# Side-chain changes in a minibinder against a Caballeronia inclusion body protein

The starting design is a 67-residue minibinder whose β-sheet lies against an inclusion body protein from an unclassified Caballeronia. The target sequence may represent a single domain.

Target: MRWVSVATTLMLAITAAHADESSAPATLAQGAQKPALKVYDAHHKAIGLLASYNGADGVYIAINGATTFVRIGRPLDAAGSGTATGAPANAFAWSTLNTAYFESADCSGQPVINYDSNWPRSSVAVRQGADVVVYVGSDTNTTPIPAASILNGTSCVVQKSTMQSVRPESSFDVSQRYPEPLTIDY

Starting design: MSREEIIEKMSKLGYTNFFTDPNGDILFIKKDGTEFIYFDPDSGYAMIATDSDSDPEFKYIDEIINS

Co-folded model of the target and the binder:
């Protein structure tokens, strides 16, 4: 189901010898109840429970009164359009692959957001230099919006398309609030 | 406690909007949008968040329902 991190707990092996003392959940949190995977930032601050939405791993975040799913993935490769092959197994990043469409031809300006969901609110992450900014879509029905470029990681490609989209209503620098690298652990 | 019971109890606490993902996890959102709870039924564990400036809390769902 969910993958298991390298953070192995041996506490489960100890419980049989001390069954009389195992009644309190807080005392035996790892041994008595199934632990839940969390996503942590570079300072080991828990961001949220590891979640899956629409085939992607990530975490739910409240941004300016909207709850949205923010994807995580493997760090970008040197080209900025794929994932690194040499990163530590426990290193993750805010994912910006396959996500951002722009009305401009040079990936400038705000992205358009090609999903219409109030629950969770649709959003897209854009890597802008050292920052990853999440743009949260307006709480409106989608309309056809022409796009002229796509940003894949840090790689901008001229590509025309027209998609059912919404425009952003707010944004949030998720990488400043929760610095990379990210880790997944119990 | 069953999924239906949890949904009912969370609704009485003001979390009248919810979304279930295909894995069975439940996202509860307060009516005014000010707070959400992401609940993992397999572990019984939940995350509570209010805004981007506050750190999330992590509790077992029973602690939320009985608080």
């Amino acid at each position: 189901m969910r993958w298991v991190s390298v953070a192995t707990t041996l506490m489960l092996a100890i419980t049989a010898a001390h069954a009389d003392e195992s009644s309190a959940p807080a005392t035996l949190a790892q041994g008595a109840q199934k632990p839940a995977l969390k996503v942590y930032d570079a300072h080991h601050k828990a961001i949220g429970l590891l979640a899956s939405y629409n085939g992607a791993d990530g975490v739910y975040i409240a941004i300016n009164g909207a709850t949205t799913f923010v994807r995580i993935g493997r760090p970008l490769d040197a080209a900025g359009s794929g994932t690194a092959t040499g990163a530590p197994a426990n290193a993750f990043a805010w994912s910006t692959l396959n996500t951002a469409y722009f009305e401009s031809a040079d990936c400038s300006g705000q992205p358009v957001i090609n999903y219409d969901s109030n629950w969770p609110r649709s959003s897209v992450a854009v890597r802008q230099g050292a920052d990853v900014v999440v743009y949260v879509g307006s709480d409106t029905n989608t309309t056809p919006i022409p796009a002229a470029s796509i940003l894949n990681g840090t790689s901008c490609v001229v590509q025309k398309s027209t998609m059912q989209s919404v425009r952003p209503e707010s944004s949030f620098d998720v990488s400043q609030r929760y610095p990379e690298p990210l880790t997944i652990d119990y | 406690m069953s999924r239906e019971e949890i949904i009912e109890k969370m609704s009485k606490l003001g979390y009248t909007n919810f979304f279930t993902d295909p894995n069975g996890d439940i996202l509860f959102i307060k009516k005014d949008g000010t707070e959400f709870i992401y609940f993992d039924p397999d572990s019984g564990y939940a995350m509570i968040a209010t805004d981007s400036d506050s750190d999330p809390e992590f509790k077992y769902i029973d602690e939320i329902i009985n608080s």

Binder L27, F36 and Y38 gather around target Y60, while binder Y45, M47 and F58 cover target L49. At the edges, binder D25 and D40 form salt bridges with target R2, and binder D55 with target K45 and R177. All structures and binding outcomes here are computed predictions, untested by experiment. Each candidate is made from, and compared with, the best design so far, called the incumbent.

## F36W and Y38L

Binder F36 rests on target Y60, I61, A62 and T67, and binder Y38 on target L49, A51 and Y60. With F36W and Y38L swapped in, the candidate ends up a much weaker predicted binder. No reliable pose emerges, so contacts cannot explain the loss, and both changes are dropped.

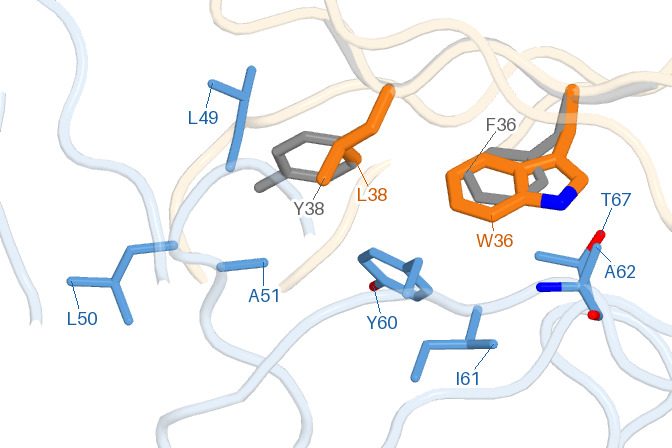
F36W and Y38L laid onto the earlier pose near target L49, Y60 and T67, with old side chains gray, new ones orange and target residues blue. Dashes in these pictures mark polar contacts in a single prediction; the description keeps to bonds found in a majority of the models.

## I29H, M47Y, S52A and P56W

Binder I29 contacts target T67 and W119, and binder M47 covers target G48 and L49. Binder S52 hydrogen-bonds with target A62 and R177, while binder P56 grazes the surface. Under these four changes, the modelled interface becomes far weaker. The candidate cannot be placed with confidence, and no single change can be blamed.

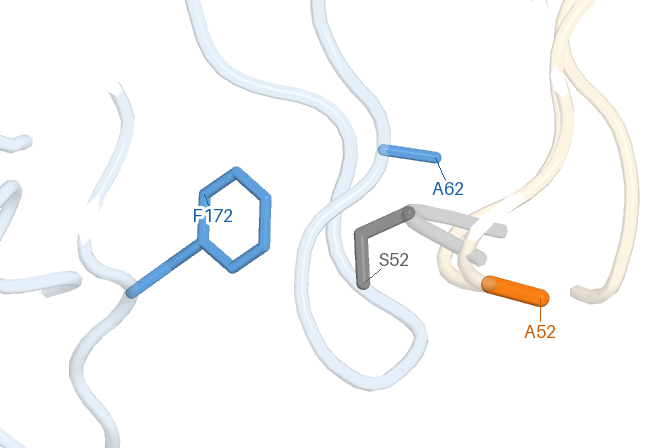
S52A laid onto the earlier pose, beside target A62 and F172.

## Y45N and F58W

Binder Y45 lies against target A36 and L49, and binder F58 against target K38, A46, G48 and L49. The predicted effect of Y45N with F58W is weaker binding. The tryptophan keeps its predecessor's partners and adds target I47, but the asparagine retains only A36. Reduced cover of target L49 or an awkward fit of the larger ring may be responsible.

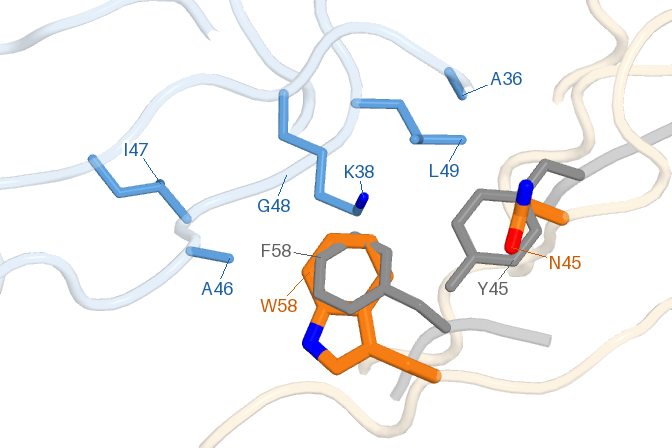
F58W and Y45N with target A36, K38, I47 and L49.

## D25N

Binder D25 forms a salt bridge with target R2. Introducing D25N is predicted to raise binding, and this candidate becomes the incumbent. The neutral amide only brushes target L50, the pose shifts, and binder S43 and Y60 lose their contacts with target K34 and Q33. The salt bridge appears dispensable, although the contacts do not explain the gain.

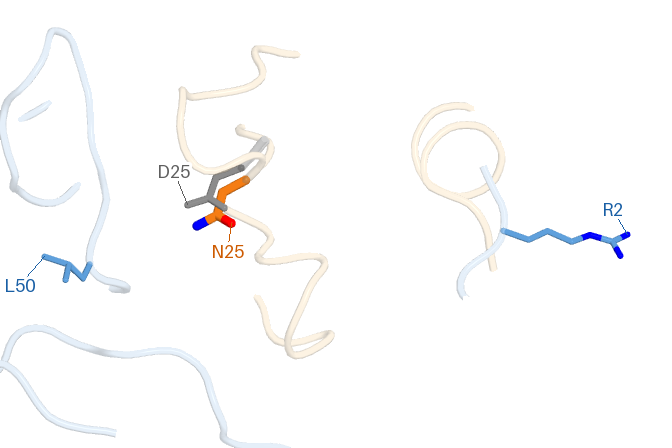
D25N with target R2 and L50.

## Y45E

In the new incumbent, binder Y45 leans on target A36. With Y45E, the binder is predicted to hold the target more tightly, and the change is carried forward. Glutamate still meets target A36, adds a hydrogen bond to its backbone and forms a salt bridge with target K38. A carboxylate probably suits this site because it can pair with both a backbone amide and the nearby positive charge.

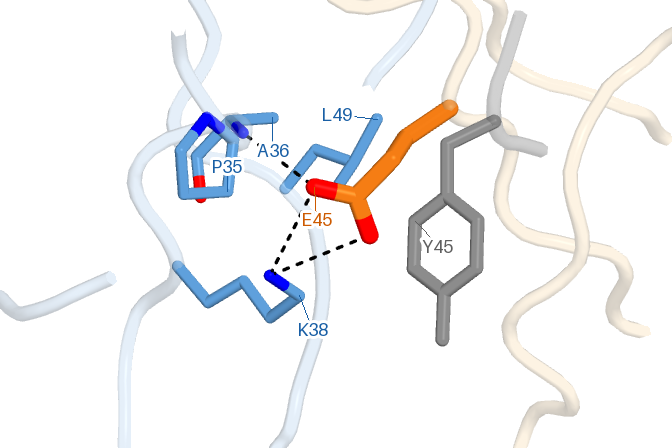
Y45E with target P35, A36, K38 and L49.

## F36V

Binder F36 spans target Y60, I61, A62 and T67. If the binder takes on F36V, its engagement is expected to be impaired. Valine reaches only target T67, and contacts elsewhere rearrange, with binder I29 leaving that same residue. The short, branched side chain probably cannot cover the surface occupied by the phenyl ring.

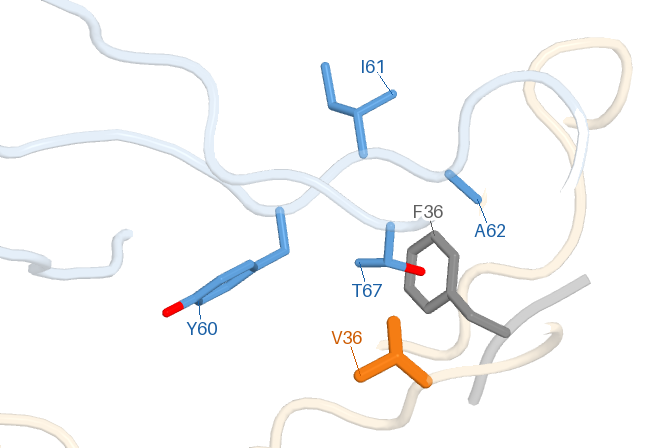
F36V with target Y60, I61, A62 and T67.

## P22N and F36I

Binder P22 skims target S52, while binder F36 occupies the patch between target Y60 and T67. Swapping in P22N and F36I yields a weaker predicted binder. The pose shifts, the asparagine remains marginal, and isoleucine keeps target A62 and T67 but loses Y60 and I61. As with valine, lost aromatic packing is a plausible cause, though P22N may contribute.

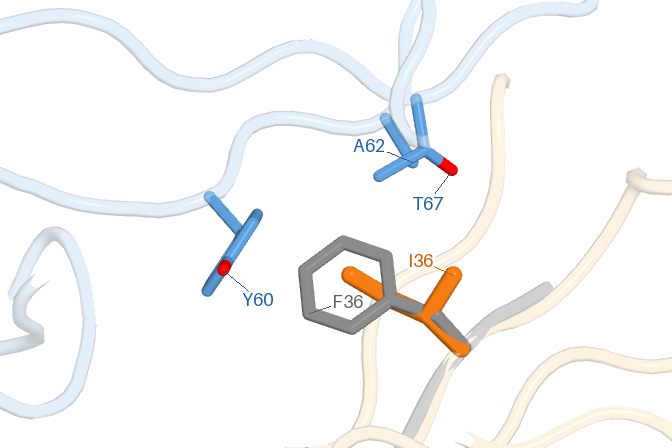
F36I near target Y60, A62 and T67, with the old binder laid onto the new pose.

## K30E and F36I

Binder K30 has no persistent partner, whereas binder F36 meets target Y60 and its neighbours. Under K30E and F36I, the computed interface becomes far weaker. Isoleucine holds only target T67, and the glutamate finds no lasting contact. The loss is larger than when F36I accompanies P22N, so the charge reversal may add an indirect cost.

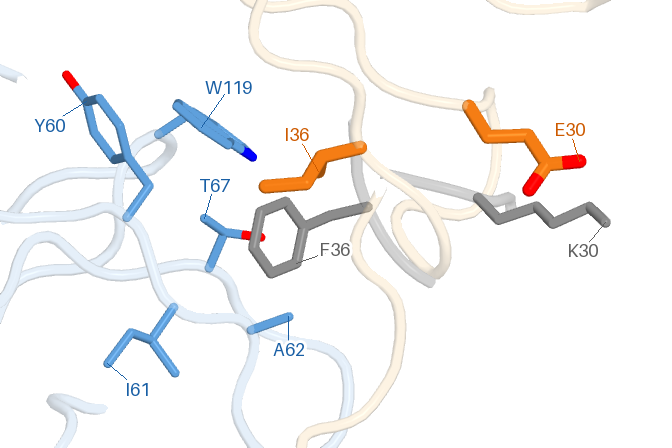
F36I and K30E with target Y60, A62, T67 and W119.

## L27K, Y38L, S43T and S54L

Binder L27 touches target Y60 and T67, and binder Y38 touches target L49, A51 and Y60. Binder S43 shares a backbone hydrogen bond with target G31, and binder S54 grazes target R177 and Y178. The expected effect of the four changes is much weaker binding. In a shifted pose, threonine bonds with the backbone of target Q33 and K34, but lysine trades its old partners for target W119 and binder L38 misses target A51. Poorer hydrophobic packing around target Y60 may outweigh the new bonds.

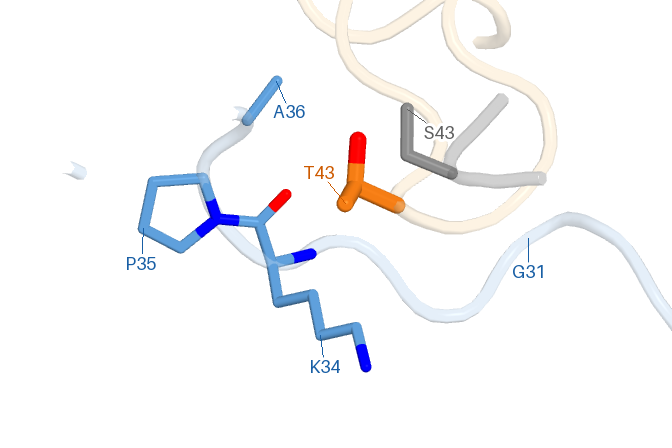
S43T with target G31, K34, P35 and A36.

## N17M and D21T

Binder N17 sits against target W119, and binder D21 lightly touches target A51, S52 and Y60. Introducing N17M and D21T leaves predicted binding about the same, so the incumbent stays. Threonine settles on target Y60, while methionine makes no steady contact and binder F19 leaves target Y53. The gain and losses may roughly cancel.

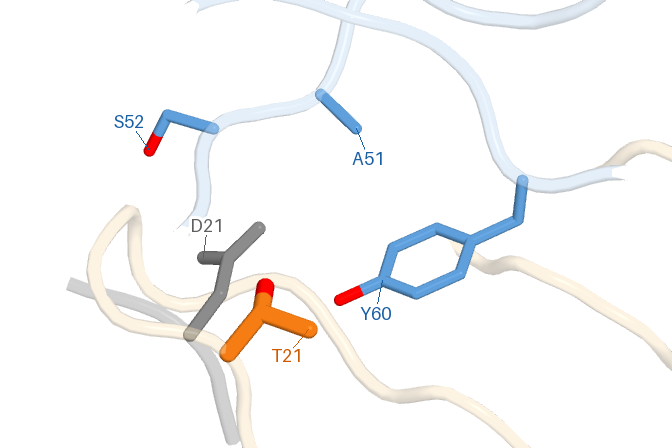
D21T with target A51, S52 and Y60.

## Y38I and G44T

Binder Y38 covers target L49, A51 and Y60, and binder G44 just reaches target Q30 and G31. With Y38I and G44T, the modelled binder holds the target far more loosely. The pose shifts and threonine hydrogen-bonds to the backbone of target A32 and K34, but isoleucine loses target A51. Removal of the aromatic ring is a possible cause, though this pair alone cannot establish it.

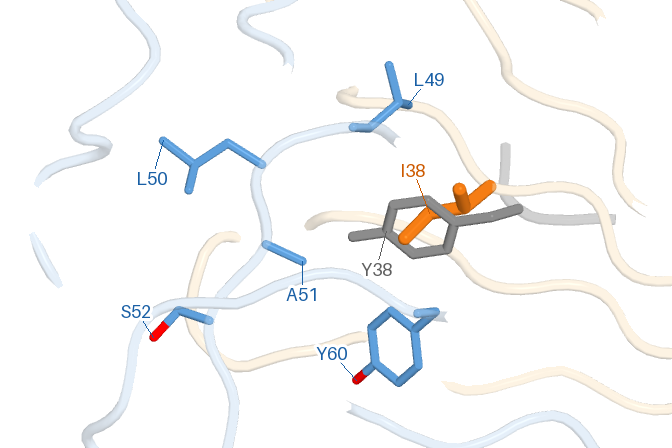
Y38I with target L49, A51, S52 and Y60.

## Y38I

Here binder Y38, with its contacts to target L49, A51 and Y60, is changed alone. If the binder takes on Y38I, its predicted engagement is severely impaired. Isoleucine keeps target L49 and Y60 but again misses A51. This change thus suffices for a large loss without G44T, probably because a compact side chain lacks the reach and flat face of tyrosine.

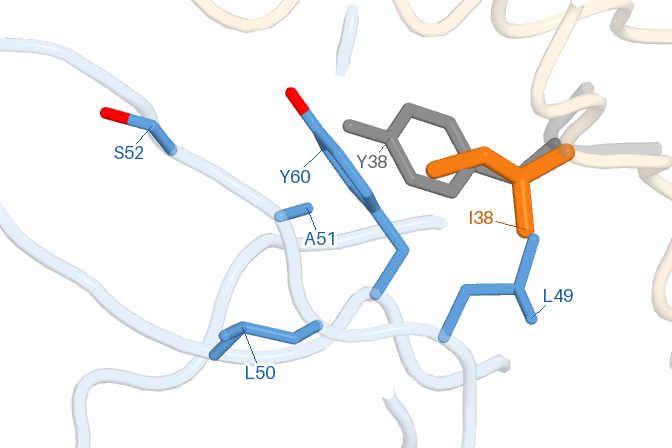
Y38I alone, among target L49, L50, A51 and Y60.

## D42E and F58L

Binder D42 has no stable partner, while binder F58 lies across target K38, A46, G48 and L49. With D42E and F58L swapped in, the candidate ends up a weaker predicted binder. Glutamate makes only glancing contacts, leucine retains just target K38, and binder M47 loses target L49. A ring probably covers the flat surface at target G48 better than leucine can.

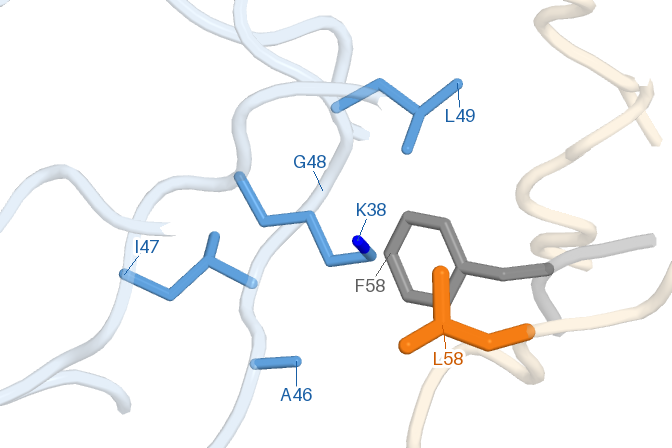
F58L with target K38, A46, G48 and L49.

## L27W and S54E

Binder L27 contacts target Y60 and T67, and binder S54 lies at the fringe of target R177 and Y178. Under L27W and S54E, the predicted interface becomes stronger, and both changes are kept. Tryptophan bridges target Y60 and W119 in a shifted pose. Binder F36 also reaches target W119, and binder N23 and D55 gain hydrogen bonds to target S52 and Y178, respectively. Because glutamate only brushes target R177, the broad indole ring is the likelier contributor, although it is not tested alone.

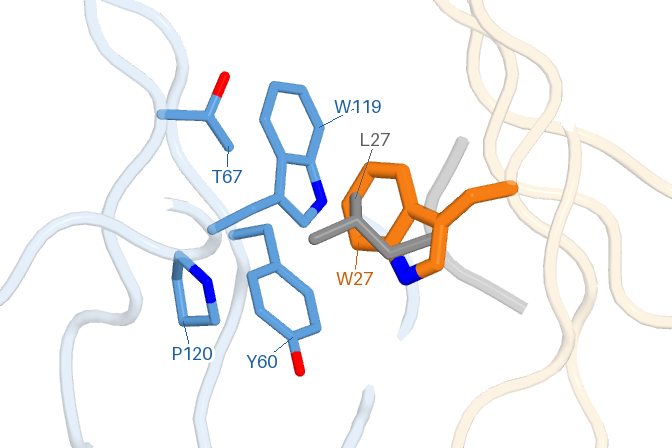
L27W with target Y60, T67, W119 and P120.

## F18T, I29L, T34A and E35D

Of these binder residues, only I29 has a steady partner, target W119. The computed effect of the four changes is stronger binding, and all pass into the incumbent. Leucine keeps target W119, while alanine nestles against target G65 and A66 and makes a backbone hydrogen bond to target T67. Binder T18 and D35 remain unengaged, and binder P41 gains target L28. The small alanine may let its loop approach more closely, but its contribution cannot be separated from the others.

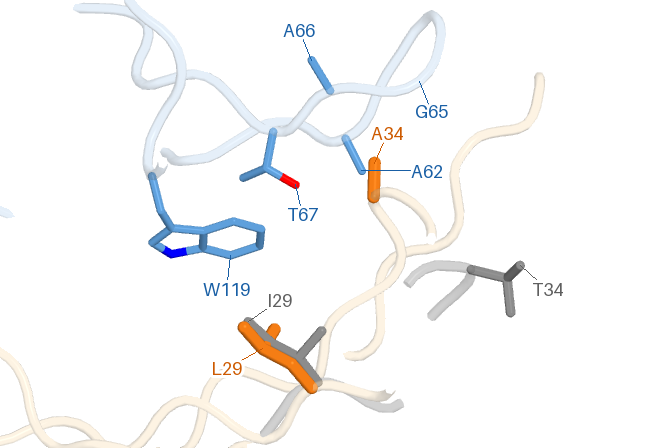
T34A and I29L near target G65, A66, T67 and W119, with the old binder laid onto the new pose.

## I6W, W27L, F36L and D53E

Binder I6 touches target L28, binder W27 and F36 both meet target Y60 and W119, and binder D53 grazes target R177. Introducing the four changes is predicted to lower binding sharply. Binder W6 loses target L28, and binder L36 keeps only target A62 and T67. Binder L27 retains both aromatic partners with a smaller side chain, and binder E53 stays peripheral. Thinner packing at several sites probably adds up.

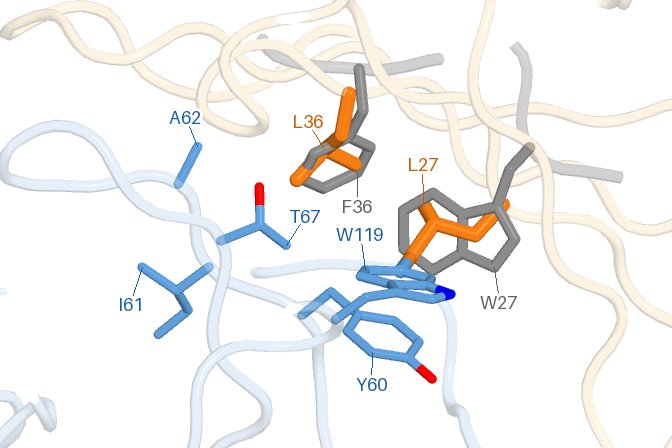
F36L and W27L with target Y60, A62, T67 and W119.

## N23I, F36W, E45H and D55I

Binder N23 hydrogen-bonds to the backbone of target S52, and binder F36 contacts target Y60, A62, T67 and W119. Salt bridges join binder E45 to target K38, and binder D55 to target K45 and R177. With these changes, the binder is expected to hold the target far more loosely. No dependable pose is available to interpret, but removal of both carboxylates and crowding by tryptophan are plausible causes.

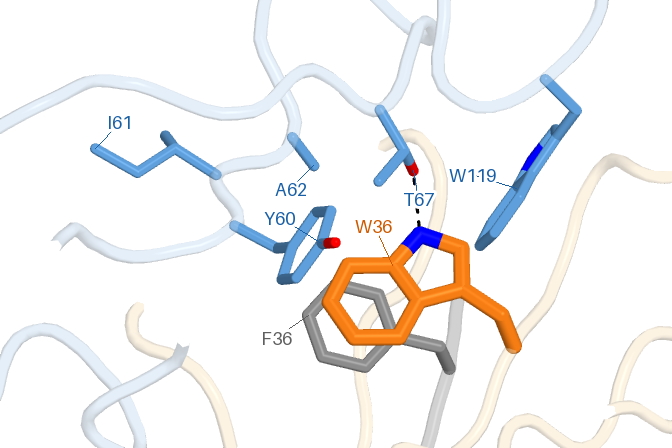
F36W with target Y60, I61, A62, T67 and W119.

## The final design and what the predictions favor

The best design carries F18T, D25N, L27W, I29L, T34A, E35D, Y45E and S54E. It is predicted to bind far better than the starting design, and its interface is modelled with confidence.

Final design: MSREEIIEKMSKLGYTNTFTDPNGNIWFLKKDGADFIYFDPDSGEAMIATDSDEDPEFKYIDEIINS

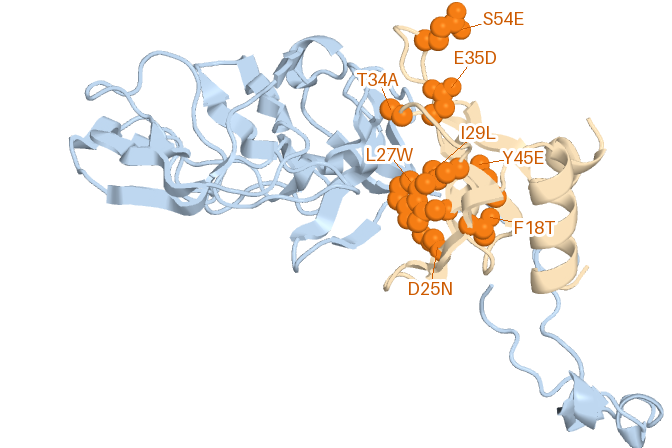
The final complex, with the target pale blue, the binder pale orange and side chains that differ from the start as orange spheres.

The predictions favor an aromatic face on the binder's sheet: W27 and F36 against target Y60 and W119, Y38 across target L49, A51 and Y60, and F58 over target G48 and L49. The evidence is firmest for binder F36 and Y38, where single aliphatic replacements weaken predicted binding.

Around this core, the models favor acidic side chains at binder position 45, facing target K38, and position 55, facing target K45 and R177. Charge does not help everywhere, since neutral asparagine is preferred to aspartate at binder position 25. A small residue at binder position 34 and a hydrogen-bonding one at 23 also appear suitable, although these, like positions 27 and 55, are tested only in combination.

The predictions argue against smaller aliphatic residues at binder positions 36, 38 and 58. More tentatively, they disfavor lysine at 27 and tryptophan at 36 or 58. In these candidates, new hydrogen bonds to the target loop around K34 do not make up for lost aromatic packing.